# Reshaping a nanobody against GDP-mannose pyrophosphatase

The target, GDP-mannose pyrophosphatase from Gammaproteobacteria: MKKKLTAADMHDPQVIAETPWFSMRKVGIDVAPGERRDFYSIHYPRPAVGIVAIQDEKVLLIRHYRYLIDKVVWAIPSGGVDEGEDPAVAALRELREETGWQAQRVEEIIRFNPSYGSSDQLFITWLATGLHWVGMDADQDEVMETGWFTFDEINQLIARGEMPDGLSLVPLLQLMAQRRSGSLTA

The starting nanobody, numbered sequentially along its chain: QVQLVESGGGLAKPGGSLRLSCVATGTIFRIGYMGWYRQAPGKDRELVAEIGTADNINYADSVKGRFTISRDDAKNAVYLQMSDLKSEDTAVYYCNIITTSRVYGRDRAYSYWGQGTRVTVSS

Predicted structure:
Amino acid sequence: MKKKLTAADMHDPQVIAETPWFSMRKVGIDVAPGERRDFYSIHYPRPAVGIVAIQDEKVLLIRHYRYLIDKVVWAIPSGGVDEGEDPAVAALRELREETGWQAQRVEEIIRFNPSYGSSDQLFITWLATGLHWVGMDADQDEVMETGWFTFDEINQLIARGEMPDGLSLVPLLQLMAQRRSGSLTA
Amino acid sequence: QVQLVESGGGLAKPGGSLRLSCVATGTIFRIGYMGWYRQAPGKDRELVAEIGTADNINYADSVKGRFTISRDDAKNAVYLQMSDLKSEDTAVYYCNIITTSRVYGRDRAYSYWGQGTRVTVSS
């Protein structure tokens, strides 16, 4: 009979490969009495943030090239949290760096693990309001353009496969569900 | 609720120095980032320097090596030491402070701006 797994069933952790952003790891897991199997995972030391910036009933999106899927797509602004940085501050910083807009306020929408079967990556998404222009960073070159979209227009992007990004989809769909119930926060 | 008091601006000659100060007062739970922006006549506001809680410092290319940002968390203050001033540094300088809090189990951050302090560099 296989037992329920707990942290005590995990043995001999190894770092197989390491980068500045994540590491590939291997752990032996006791899946049954006398049976230990290797499990492989990706460890992320810090979360990533995504920002849904809303003004005048429109959402600010970026258009960028994603080489891993060889596509130009629309997405919310996003980025990693720096070491020692508060994720809410990271949200404000990434929004400014990628779009040139600073929000007066951010509030957490939802946090989630995008692929918890293989990684511990944590995404934290933020509603940003009170936007004002403060200028683009000189070295920003990953974002091809920005645009303001209504939620109806975003539904069209999704239907056409032009937003294949879970970090974008999860908070946007959550907010759309809240709008249908009449529950949006400022 | 949070108020920023900027000081230290004024007139300087090319090659001179000024030190800007910004002190935050009011109900402050935690300050995450502090920074200085500037706006010259007819131009967009631009980042000059910023400093985070883990000594994460960023400078605009035009001021690297000449300006130094620092913070004093005990005083809720941020400073900009400006050296080797140039006419291009003439602008209104604005303090920006980002605070964080937790409300109803959700994290929030707020951005505050000072009213600005004028720096004029002329021969």

Every structure and outcome here is a prediction, with no binding measurements behind it.

## CDR3 and the target's strands

Round 1 tried A109M in CDR3, and the predicted effect was strongly negative. The binder's A109 had rested against target A88 while its backbone hydrogen-bonded to target V106. The variant could not be placed reliably on the target. A plausible reading is that such close backbone pairing left no room for a long side chain.

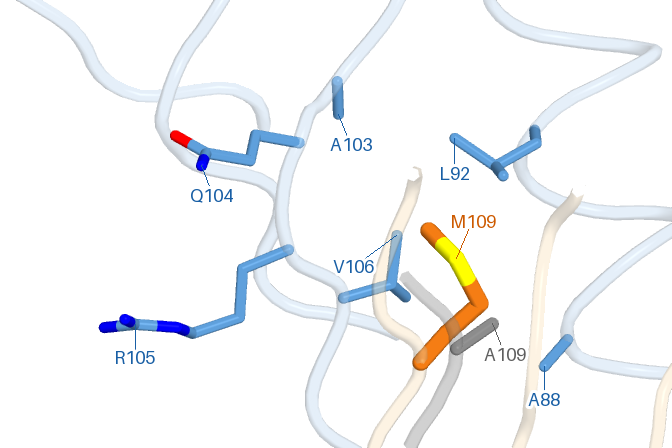
A109M near target A88, L92 and V106, with the old side chain in gray, the new one in orange and target residues in blue. The close-ups each come from a single predicted structure, whose polar contacts are dashed; the text counts only contacts that most of the models share.

In round 2, S111N scored below the working design, meaning the best so far. The binder's S111 had hydrogen-bonded to target Q102 and met target Q104 through both packing and a backbone hydrogen bond. Asparagine is also polar, but its larger amide may have fitted less well. The variant's position was too uncertain to tell.

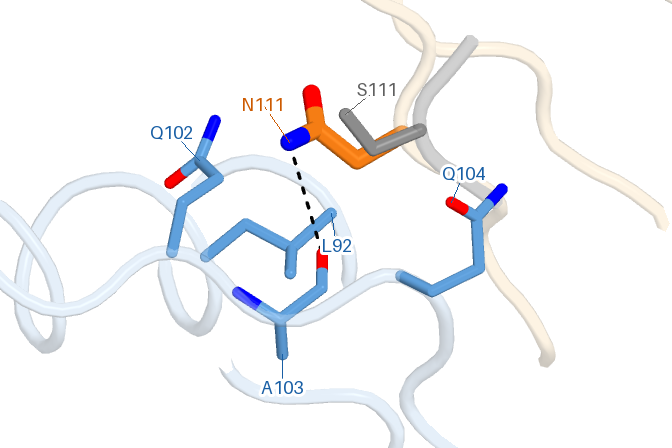
S111N beside target Q102 and Q104.

N96H+R106F, in round 3, scored far below the working design. Binder N96 had made another hydrogen bond to target Q102, and binder R106 had lain against target E107. Both replacements introduced rings, and one removed a positive charge beside a glutamate. No dependable complex emerged, and their effects could not be separated.

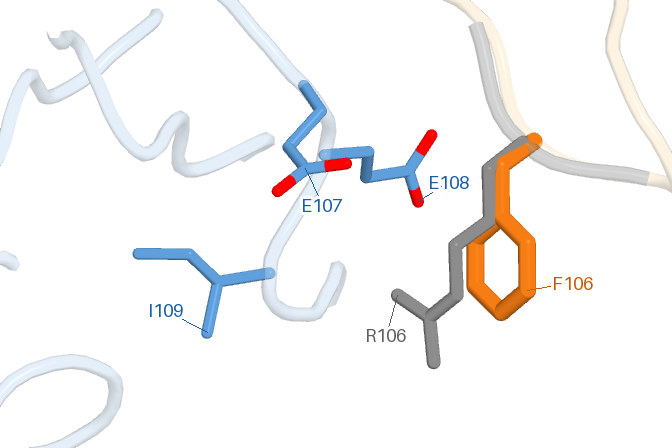
R106F with target E107, E108 and I109.

Round 4 combined I98V+R108K, with a negative predicted effect. The binder's I98 had touched target L92, while its R108 formed a salt bridge with target E107 despite the like charge of nearby target R105. Valine has less reach, and lysine lacks arginine's flat guanidinium group. Either might have mattered, but the modelled arrangement was unreliable.

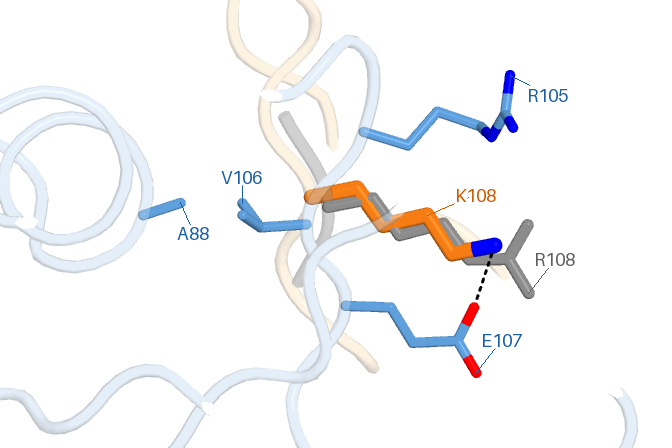
R108K near target R105, V106 and E107.

## The helix face and neighbouring contacts

The predicted effect of Y33M+A109K in round 5 was strongly negative. Y33, in the binder's CDR1, had leaned on V89 of the target's helix. No convincing placement was found. Another long side chain at binder position 109 fitted the crowding idea from round 1, though Y33M may have contributed.

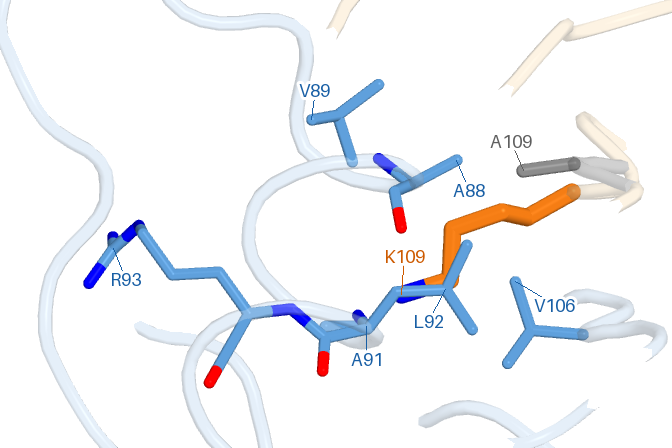
A109K laid onto the earlier design's pose, near target A88, L92 and V106.

Round 6 brought N96Q+R108K, which scored below the working design. Glutamine kept the amide that binder N96 had offered target Q102, and lysine kept the charge facing target E107. The complex was nevertheless uncertain, suggesting that side-chain length or shape mattered at one or both sites.

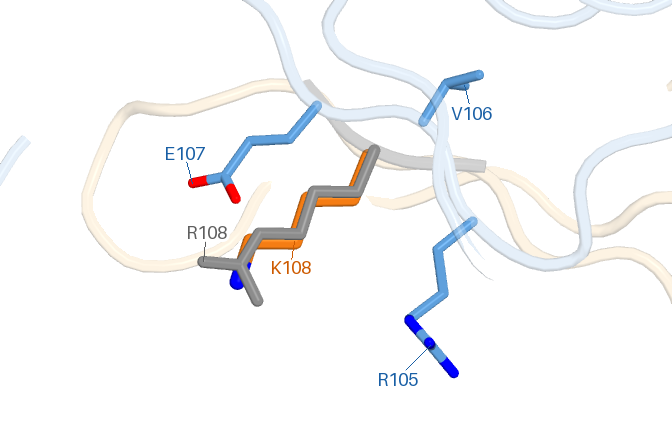
R108K alongside target R105 and E107.

For D107P+R108K, in round 7, the predicted effect was negative. Binder D107 had a backbone hydrogen bond with target E108, a salt bridge with target R111 and contact with target W126. Proline restricts the backbone and has no amide hydrogen to donate, so it could have disturbed the pairing. There was no trustworthy structure to check, and R108K, never tried alone, remained a suspect too.

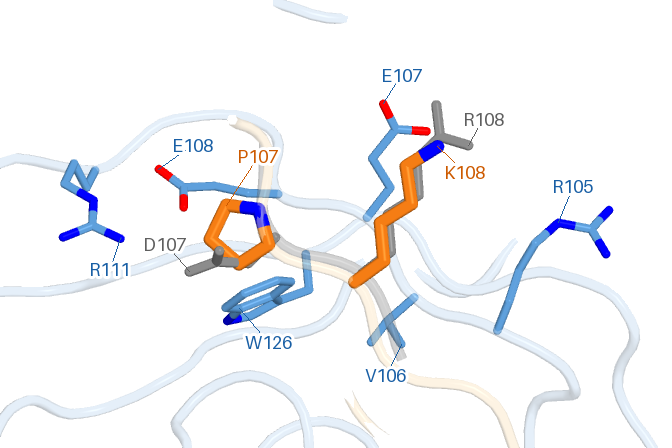
D107P+R108K with target E107, E108, R111 and W126.

E50W+A109L scored far below the working design in round 8. The binder's E50, in CDR2, had formed a salt bridge with target R96, which tryptophan cannot do. Leucine again put bulk at the position facing target A88. Either could explain why the prediction settled on no clear binding arrangement.

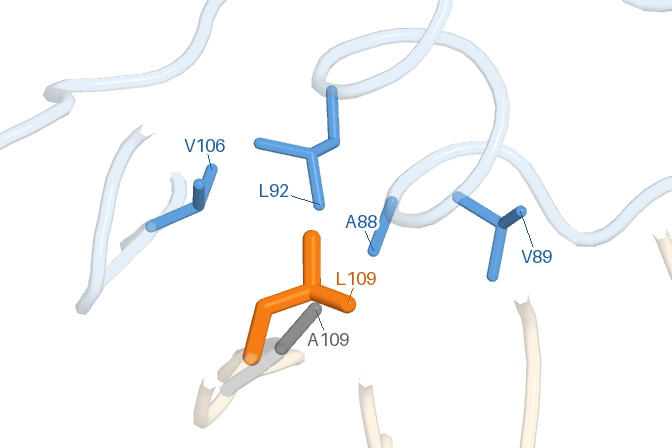
A109L near target A88, V89, L92 and V106.

Round 9 tested Y33F+T100Y, and the pair scored below the working design. Phenylalanine retained the ring that had met target V89, minus its hydroxyl. Binder T100, in CDR3, had only grazed target D86 and V89, and tyrosine there was much larger. With the variant's placement in doubt, the old contacts did not identify a cause.

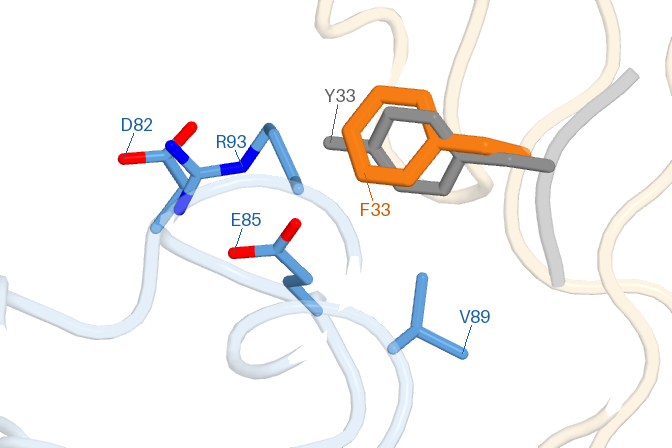
Y33F with target D82, E85, V89 and R93.

In round 10, Y33G+R106F had a negative predicted effect. Glycine left no side chain to cover target V89, and phenylalanine again removed the positive charge beside target E107. Both were plausible losses, but the model offered no firm complex. The starting sequence remained the working design.

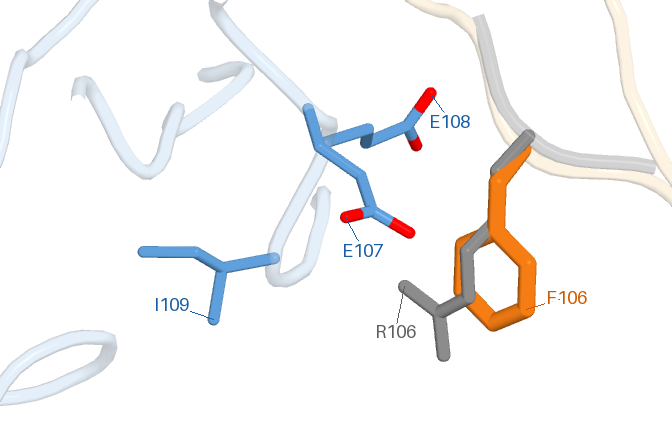
R106F beside target E107, E108 and I109.

## CDR3 beside target Q104 to E108

R106K+R108Y, in round 11, scored far above the working design and took its place. Binder R106 had merely rested on target E107, whereas K106 formed a salt bridge with it. Binder Y108 gave up the old arginine's salt bridge but lay against both R105 and E107 of the target, without a positive charge next to R105.

The pair seemed to divide the work, with lysine pairing with the glutamate and the neutral ring supplying surface contact. R108K would have kept the like-charge problem. Neither of the new replacements was tried alone, so the credit stayed shared.

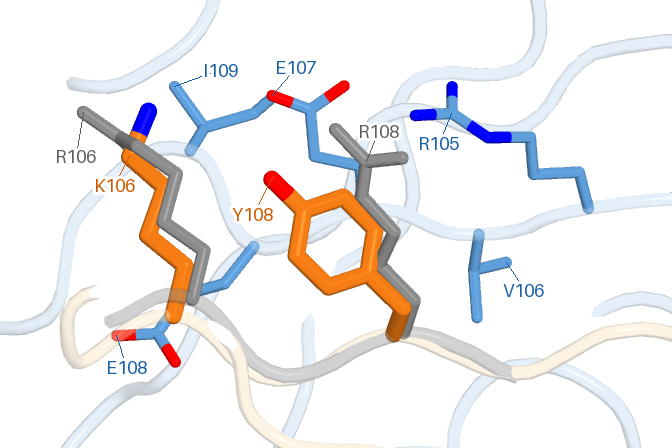
R106K+R108Y with target R105, E107 and E108.

Round 12 added D107G+A109G; the predicted effect was positive, and both were carried forward. The glycines kept the backbone hydrogen bonds to target E108 and V106. Binder position 107 lost its contacts with target R111 and W126, but also shed a negative charge close to target E108. Position 109 no longer touched target A88. Elsewhere, binder T100 gained a hydrogen bond to target D86, and binder R102 a salt bridge with target E108.

Less bulk and a freer backbone may have let the loop settle, consistent with the earlier results for proline at 107 and long side chains at 109. The individual contributions remained unknown.

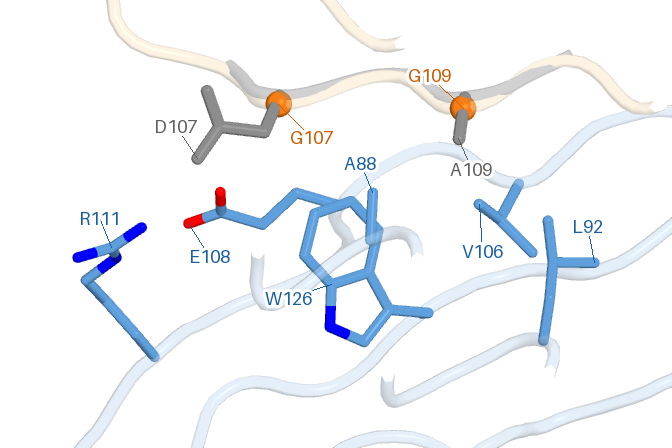
D107G+A109G near target A88, V106, E108, R111 and W126.

With N56K+S111E in round 13, the design scored far below the working one. Binder N56, in CDR2, had only brushed target E83, while binder S111 had engaged target Q102 and Q104. The variant had no reliable placement. Together with round 2, this suggested that position 111 suited a small side chain, although N56K could not be excluded as a cause.

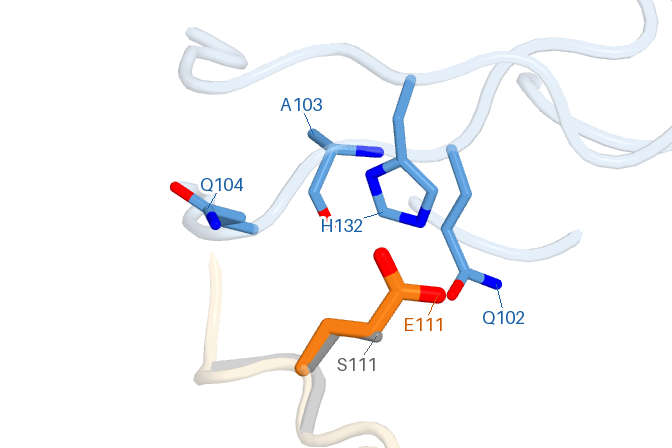
S111E laid onto the earlier design's pose, near target Q102, Q104 and H132.

## CDR1 and target V89

Round 14 made the single replacement Y33L, which scored above the working design and was kept. Leucine sat against target V89 just as tyrosine had, so the contacts alone did not explain the gain. Its branched, nonpolar shape may have matched the valine better. Methionine, phenylalanine and glycine had been tried only alongside other replacements on the starting sequence, so they offered no clean comparison.

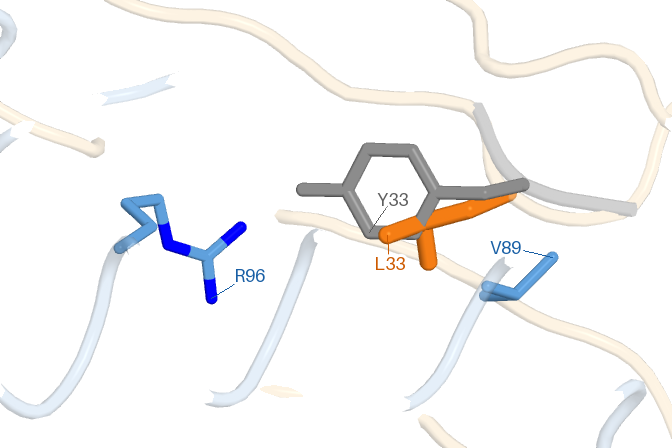
Y33L beside target V89 and R96.

In round 15, L33V had a negative predicted effect, and leucine stayed. Valine still touched target V89, and binder E50 was no longer close to the like charge of target E97, so the contacts gave no evident reason for the decline. The shorter side chain, branched nearer the backbone, perhaps filled the space less well.

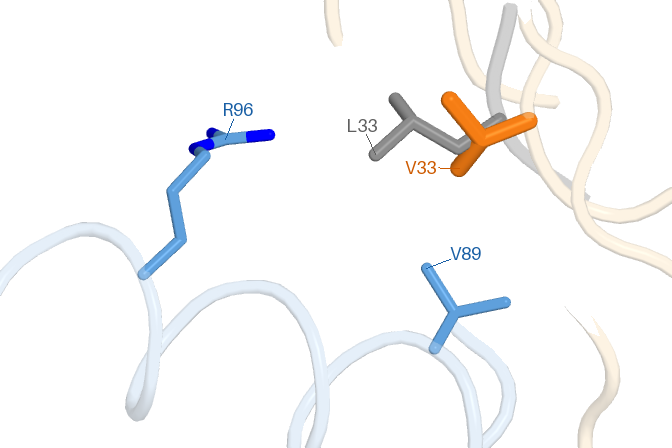
L33V beside target V89 and R96.

## What this target wants from a binder

The best design overall came from round 14 and carried Y33L+R106K+D107G+R108Y+A109G. It scored far above the start, with a confidently predicted interface.

Its sequence: QVQLVESGGGLAKPGGSLRLSCVATGTIFRIGLMGWYRQAPGKDRELVAEIGTADNINYADSVKGRFTISRDDAKNAVYLQMSDLKSEDTAVYYCNIITTSRVYGKGYGYSYWGQGTRVTVSS

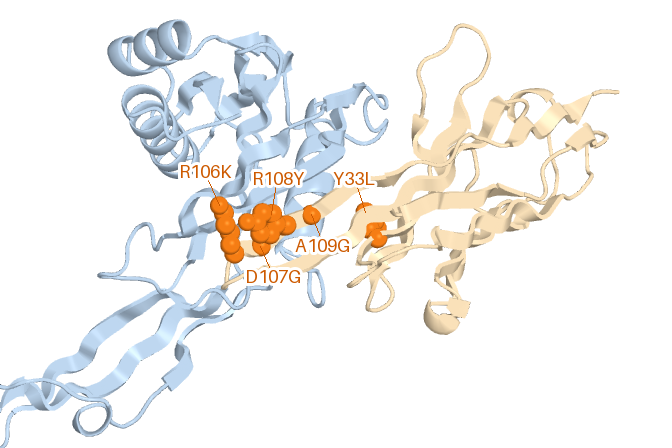
The whole final complex, with the target in pale blue, the binder in pale orange and side chains that differ from the start as orange spheres.

The predictions favored a CDR3 that paired backbone to backbone with the target's strand: binder G107, G109 and S111 against target E108, V106 and Q104. These positions suited small residues. Their neighbours supplied larger side chains, with binder K106 forming a salt bridge to target E107, and binder Y108 and Y110 lying against target R105.

On the helix, the favored design had medium-sized nonpolar residues, binder L33 on target V89 and binder I98 on target L92, while binder E50 and Y37 held target R96. Binder N96 and S111 hydrogen-bonded to target Q102, and binder T100 to target D86. Framework residues D44, R45 and W113 covered target H132 to V134, though their importance went untested.

The clearest things to avoid, according to the predictions, were a long side chain at binder position 109, asparagine in place of S111, and shortening L33 to valine. Proline at 107, phenylalanine at 106, lysine at 108, glutamate at 111 and replacements of E50 or N96 appeared only in lower-scoring pairs, so the evidence against each was weaker.